# Refining a minibinder against a RidA family protein

The target was a RidA family protein from Actinomadura rubrisoli, and the starting design was a helical minibinder of 73 residues. Every structure and every shift in binding described here was computed, and none was checked by measurement.

Target sequence: MHPYTPVRRAGDLLFVSGQLGVDDQGELPGDITAETHLAFANLRGQLEQHGAGLSDVVKVTVYLGDLADRAEFDPIYADYFREPRPARTCIEAGALPFGARVEFEAVAYLPG

Starting binder: QRISKRERRRRIARLVDLLMEFRRLARESGSPELIEEFRAFFREFLRAARNKDNPAMKRLIRRLRRAIRRAKQ

Predicted complex (target, then binder):
Amino acid sequence: MHPYTPVRRAGDLLFVSGQLGVDDQGELPGDITAETHLAFANLRGQLEQHGAGLSDVVKVTVYLGDLADRAEFDPIYADYFREPRPARTCIEAGALPFGARVEFEAVAYLPG
Amino acid sequence: QRISKRERRRRIARLVDLLMEFRRLARESGSPELIEEFRAFFREFLRAARNKDNPAMKRLIRRLRRAIRRAKQ
Repeated sequence: MHPYTPVRRAGDLLFVSGQLGVDDQGELPGDITAETHLAFANLRGQLEQHGAGLSDVVKVTVYLGDLADRAEFDPIYADYFREPRPARTCIEAGALPFGARVEFEAVAYLPG
Repeated sequence: QRISKRERRRRIARLVDLLMEFRRLARESGSPELIEEFRAFFREFLRAARNKDNPAMKRLIRRLRRAIRRAKQ
């Protein structure tokens, strides 16, 4: 049992816990491009369980293990989040779970 | 073989989509054999990504597509 809820609904908002580019065994590709795509696949999966999609996301917080990876991360991010894009914070986070290169959390707006 | 960064990003995106589709099919089936096949594909992907082995990624795309077709009948 996790010490947190993967997705928590509060009114019209969905709060999605940080997503990593891991499989169900906790393994990582060790590559920012691959980890970013996997993390987006995991985010999409969490949203879909609640009837939402990436287009419903209004805020993202991105944590990079190394801020130098942003140059490779941003083009991928922009392909997943088309206009209108969510508001975003992106920072370097000393260390991430499993030694991941990227983690991001999201807030989605899903009225009804 | 060397490909552009843009081509590599697209190839990895396609691989991840196929992996997630096959994972879903395997989980829905409840088949231990399909679940283990998914894990084998995923390990191949991890290795290809780590080694920047673009031909291996291309071959893996073809193999995943065939596996998905088989799982759907």

The binder lay against the target through its first two helices. From helix 1, I12, A13, V16 and M20 covered a target helix bearing T33, A34, H37, L38 and A41, while R9 rested on the target's P75 and I76. From helix 2, F42 and F45 met the target's L38, and L46 and R50 reached an acidic target loop running from D23 to D31. Salt bridges tied the binder's R8 and K52 to that loop's D31, and its R27 to D24.

Each variant was made from the best design so far, called the current lead, and compared with it. All changes were in the binder.

## 1. I12→H, A13→H and V16→Y

In helix 1, I12 touched the target's T33, A34 and H37, A13 touched H37, and V16 touched H37 and L38. When I12→H, A13→H and V16→Y were put into the binder, predicted affinity fell sharply.

No reliable bound arrangement emerged. The bulky rings probably could not fit where compact side chains had lain against the target helix. The starting design remained the lead.

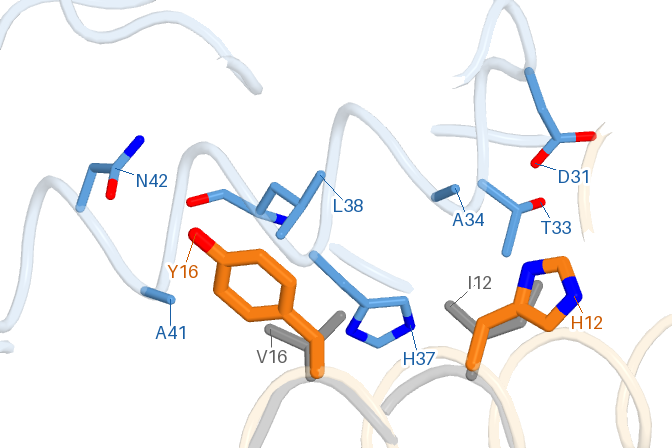
V16→Y and I12→H, overlaid on the earlier design's pose near the target's T33, A34, H37 and L38, with old side chains gray, new ones orange and target residues blue. Dashes in these pictures mark polar contacts in a single prediction; the text counts only contacts that most of the models share.

## 2. R23→K and K52→R

R23 in helix 1 only grazed the target's N42, while K52, in a binder loop, paired with the target's D31. Together, R23→K and K52→R were predicted to help binding.

K23 made no lasting contact, R52 kept the D31 salt bridge, and the binder's R27 lost its bridge to D24. Arginine's broad charged group may suit aspartate better, but neither change was tested alone. Both were carried forward.

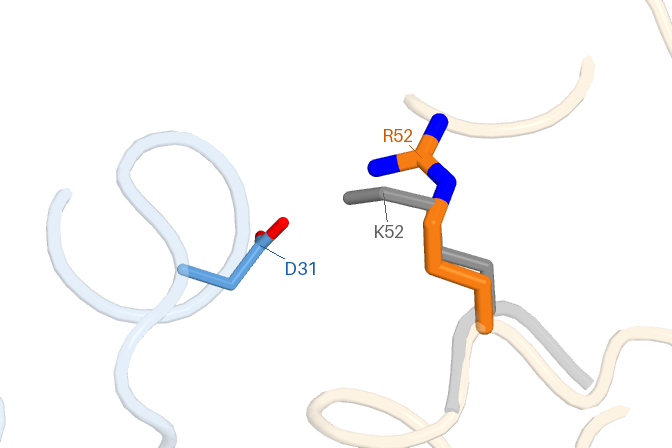
K52→R beside the target's D31.

## 3. L46→E and R50→L

In helix 2, L46 lay on the target's E27 and P29, and R50 hydrogen-bonded to the backbone of its L28. Versus the current lead, the variant with L46→E and R50→L was predicted to bind far worse.

It had no dependable pose and was dropped. Glutamate probably clashed with the loop's negative charge, and leucine's side chain could not supply arginine's hydrogen bond.

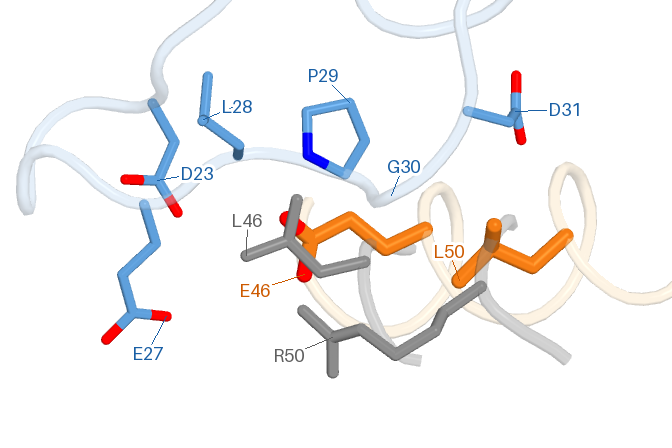
L46→E and R50→L along the target loop around E27, L28 and P29.

## 4. A13→G

A13 in helix 1 pressed against the target's H37. A13→G made predicted binding much stronger.

G13 hardly touched H37, but the binder's R9 gained packing on the target's T33 and E72 and a salt bridge to E72. Glycine usually costs a helix some stability, yet removing the methyl group may have let this one settle more favorably. The variant became the lead.

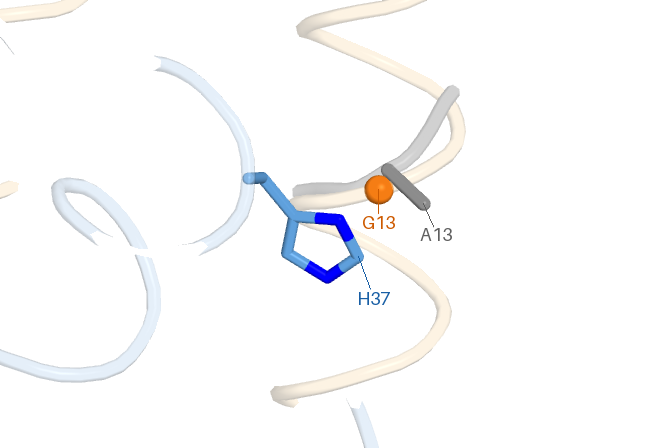
A13→G opposite the target's H37.

## 5. R8→E

R8 in helix 1 formed a salt bridge with the target's D31. The R8→E variant was expected to bind much less avidly than the current lead.

E8 found no steady partner, and the binder's R9 lost its hold on the target's E72, although R52 picked up a bridge there. Reversing the charge probably turned attraction to D31 into repulsion. R8 stayed.

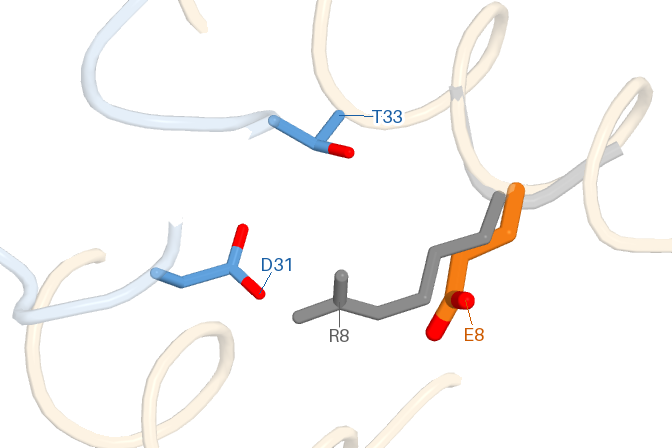
R8→E near the target's D31 and T33.

## 6. F22→H, F42→M and R69→A

F42 in helix 2 lay on the target's D23 and L38, whereas F22 in helix 1 and R69 in helix 3 had no regular target contact. With F22→H, F42→M and R69→A in the binder, computed affinity rose.

M42 kept the same partners, H22 and A69 stayed out of the interface, and the binder's L46 gained contact with D23. Flexible methionine may have eased the fit, but the gain could not be assigned to one change. All three joined the lead.

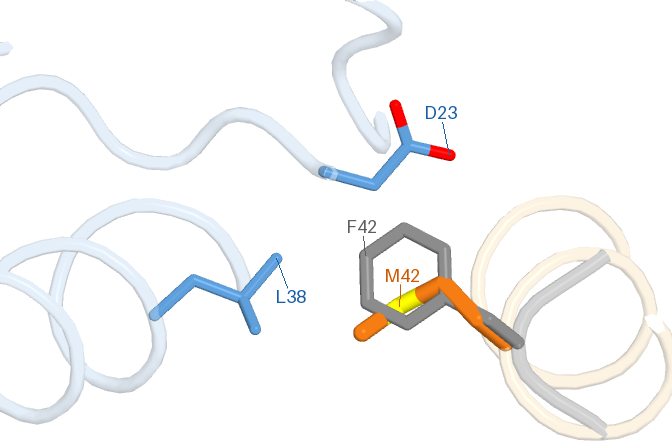
F42→M against the target's D23 and L38.

## 7. R39→K and F45→S

In helix 2, R39 paired with the target's D24, and F45 covered its A34 and L38. The combination of R39→K and F45→S was predicted to hurt binding.

K39 only brushed D24 and Q25, and S45 lost steady contact. The binder's L46 and R50 also let go of the target's E27, and R50 of L28, despite new contacts from R8, G13 and F38. Small, polar serine probably left the hydrophobic patch poorly covered. Neither change was kept.

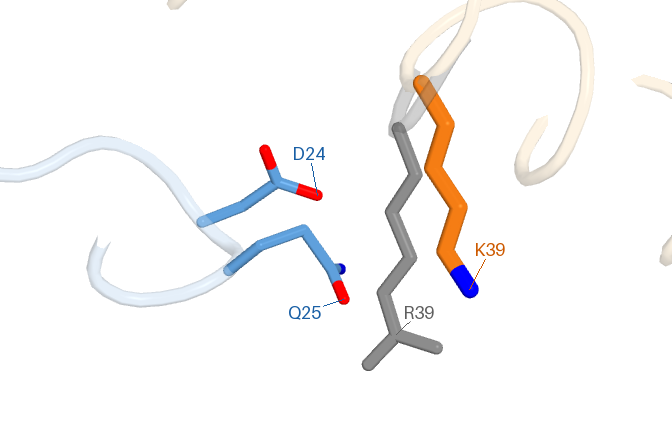
R39→K near the target's D24 and Q25.

## 8. V16→I and M42→K

V16 in helix 1 touched the target's H37 and L38, and M42 in helix 2 touched its D23 and L38. Against the current lead, V16→I with M42→K bound far worse in the prediction.

No convincing complex formed. Isoleucine may have crowded a tight site, or lysine may have brought a charge too near the hydrophobic L38. The lead was unchanged.

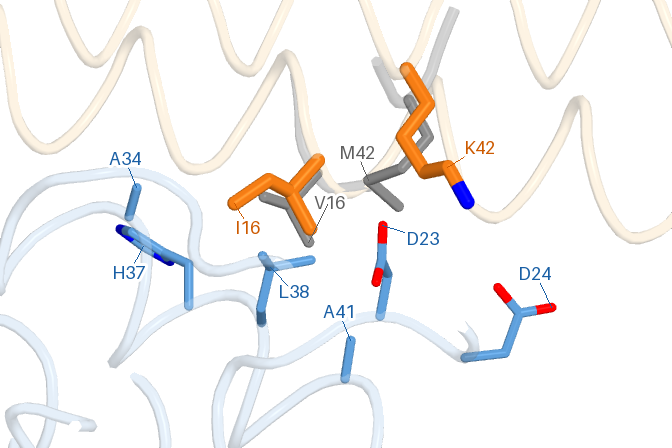
V16→I and M42→K near the target's D23, H37 and L38.

## 9. R8→V

The lead still had R8 paired with the target's D31. R8→V made modelled binding much weaker.

V8 had no stable contact, and the salt bridges from the binder's R9 to E72 and R50 to E27 also disappeared. Because valine is neutral, this suggested that losing arginine was costly even without repulsion. R8 was retained.

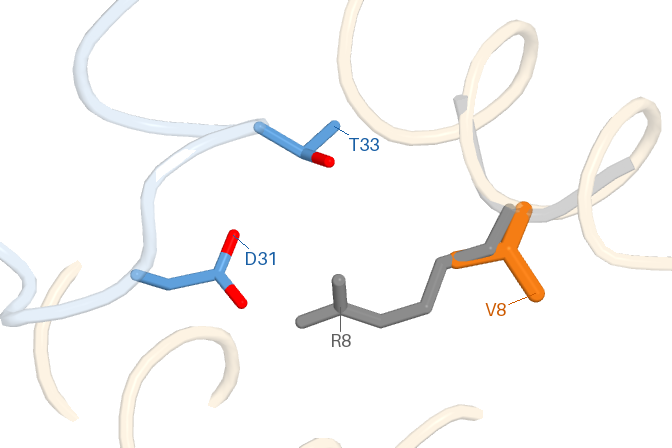
R8→V beside the target's D31 and T33.

## 10. I12→V and A49→M

I12 in helix 1 sat on the target's T33, A34 and H37, while A49 in helix 2 skimmed its P29, D31 and A34. The variant with I12→V and A49→M was expected to bind about as well as the current lead.

V12 kept the same partners and M49 settled on P29 and A34, but the binder's M42 slipped off L38 and L46 off E27. Gains and losses may have cancelled. Neither change was adopted.

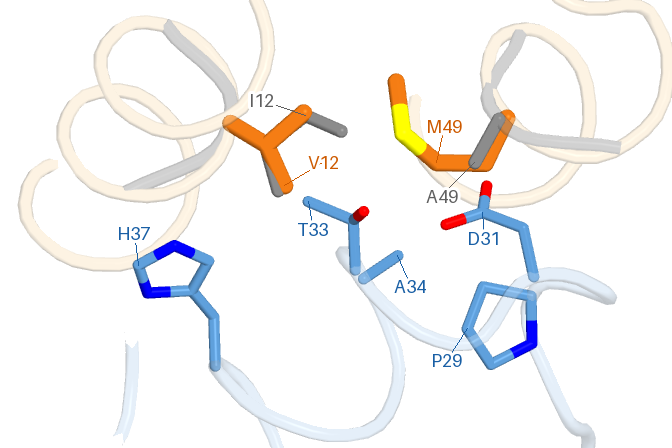
I12→V and A49→M around the target's P29, T33, A34 and H37.

## 11. R39→G

R39 in helix 2 formed a salt bridge with the target's D24. When R39→G went into the binder, predicted affinity held.

G39 made no steady contact and the binder's M42 left L38, but its K23 took over the bridge to D24, perhaps compensating. This tolerance pointed to F45→S as the likelier cause of the loss in variant 7. The lead kept R39.

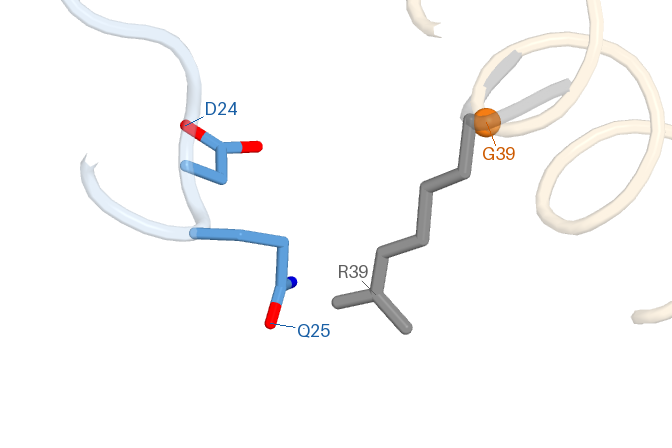
R39→G near the target's D24 and Q25.

## 12. L34→R

The binder's L34, in helix 2, had no regular contact with the target. L34→R left computed binding essentially unchanged.

R34 found no partner either, so added positive charge seemed to offer little without an acidic residue in reach. The change was not kept.

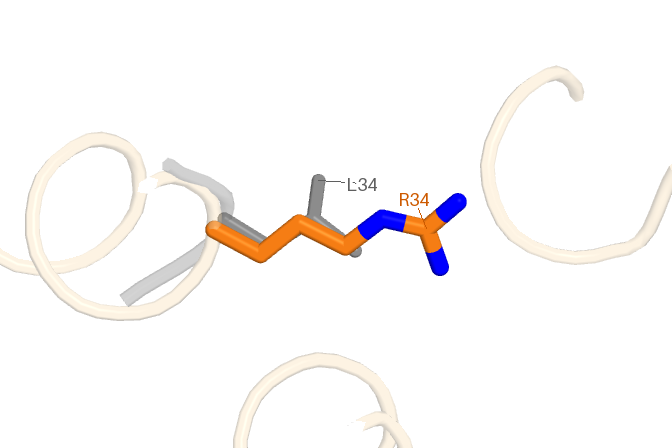
L34→R, with no target residue near enough to be drawn.

## 13. R8→Y, L15→I and L46→V

R8 paired with the target's D31, L15 in helix 1 lay outside the interface, and L46 spanned the target's D23, E27 and P29. Versus the current lead, R8→Y, L15→I and L46→V together were predicted to bind worse.

Y8 hydrogen-bonded to D31 and lay against it and T33, I15 stayed uninvolved, and V46 reached only D23. The binder's K5 gained contact with E72. Lost charge at position 8 and shorter reach at 46 were both plausible causes. The lead stood.

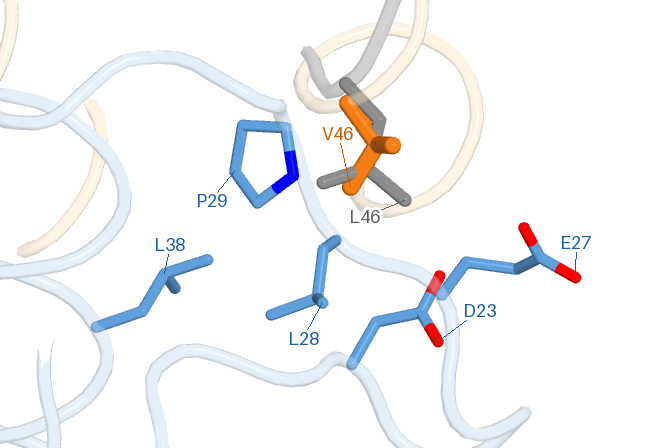
L46→V facing the target's D23, E27 and P29.

## 14. R8→E, G13→D and L46→Y

R8 met the target's D31, G13 lay just off its H37, and L46 rested on its acidic loop. R8→E, G13→D and L46→Y made predicted binding far weaker.

The variant had no credible pose and was discarded. R8→E alone had already caused a large predicted loss, so little could be learned about the others, though aspartate may have crowded H37.

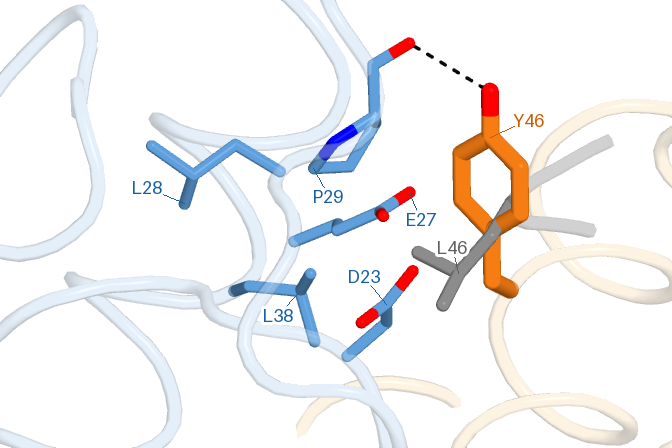
L46→Y near the target's D23, E27, L28 and P29.

## 15. R8→N, R9→F and R50→L

R8 bridged to the target's D31. R9 bridged to E72 and lay along T33, P75 and I76, while R50 bridged to E27 and touched L28 and P29. The variant with R8→N, R9→F and R50→L was expected to bind far less avidly than the current lead.

No trustworthy pose was found. Removing these arginines probably stripped away too much attraction to the acidic surface. All three stayed in the lead.

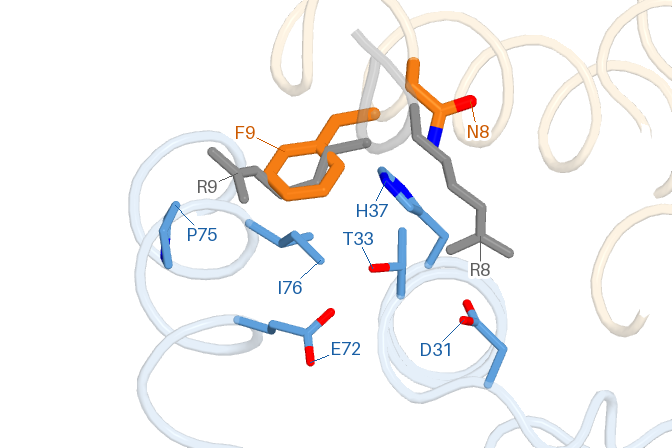
R9→F and R8→N near the target's D31, T33, E72, P75 and I76.

## 16. L46→K

L46 in helix 2 lay across the target's D23, E27 and P29. Once L46→K was put into the binder, predicted affinity rose.

K46 still packed against D23 and P29 and now formed salt bridges with D23 and E27. Lysine's carbon chain apparently stood in for leucine while its tip answered the loop's charge. The binder's F38 and R39 gained packing on D24 and Q25 respectively, although R50 lost its bonds to E27 and L28, and M42 left L38. This became the lead.

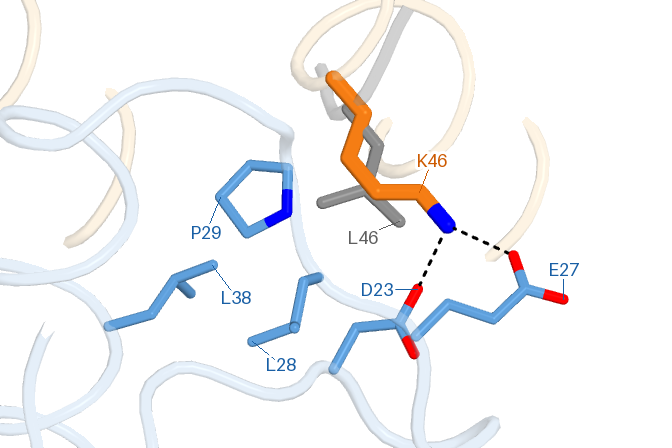
L46→K among the target's D23, E27 and P29.

## 17. R8→K, R27→L and K46→R

R8 bonded to the target's D31 and T33, R27 in helix 1 grazed its D24, and K46 bridged D23 and E27. Together, R8→K, R27→L and K46→R were predicted to hurt binding greatly.

K8 scarcely reached D31, L27 had no steady contact, and R46 kept the D23 bridge but merely packed on E27 and P29. The binder's R9 lost T33 and E72, although F45 regained L38. Side-chain shape and reach evidently mattered as well as charge. The variant was dropped.

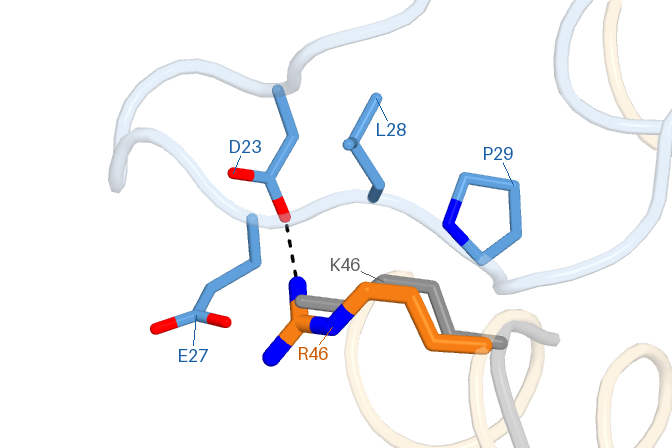
K46→R beside the target's D23, E27 and P29.

## 18. R27→L

R27 in helix 1 made only glancing contact with the target's D24. Compared with the current lead, R27→L alone was predicted to bind about equally well.

L27 had no lasting contact, so little seemed to depend on this position. That implicated R8→K, K46→R or both in the previous loss. The lead kept R27.

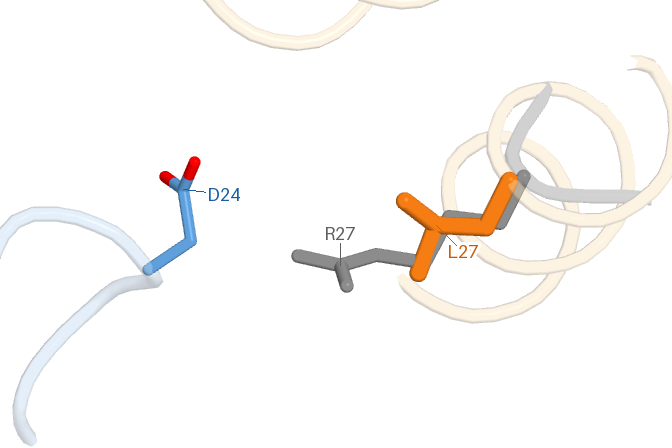
R27→L near the target's D24.

## The resulting design

The best design was variant 16, carrying A13→G, F22→H, R23→K, F42→M, L46→K, K52→R and R69→A. It was predicted to bind far better than the starting design, with a confidently modelled interface.

Final binder: QRISKRERRRRIGRLVDLLMEHKRLARESGSPELIEEFRAFMREFKRAARNRDNPAMKRLIRRLRRAIARAKQ

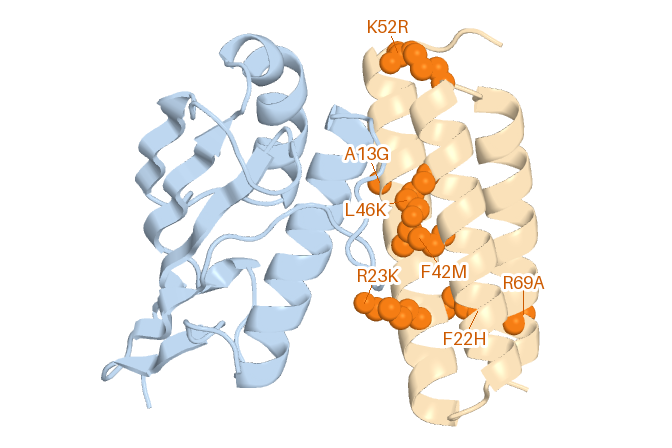
The whole final complex, with the target pale blue, the binder pale orange and side chains that differ from the start shown as orange spheres.

## What the predictions favor

The predictions favored a close hydrophobic fit on the target helix, bordered by positive charges placed to meet particular acidic residues. In the binder, that meant arginine at position 8 for the target's D31, arginine at 9 for E72, and lysine at 46 for D23 and E27. Every variant that replaced R8 fared worse, even with lysine.

Against the target helix, the models favored glycine at binder position 13, compact nonpolar residues at 12 and 16, methionine at 20 and phenylalanine at 45. Methionine also suited position 42, though much of this evidence came from combined changes. Positions 27, 34 and 39 each tolerated the substitution tested alone.

The predictions argued against acidic side chains facing the target's acidic loop, bulky rings crowding its H37, and polar or charged replacements for the binder's nonpolar residues at 42 and 45.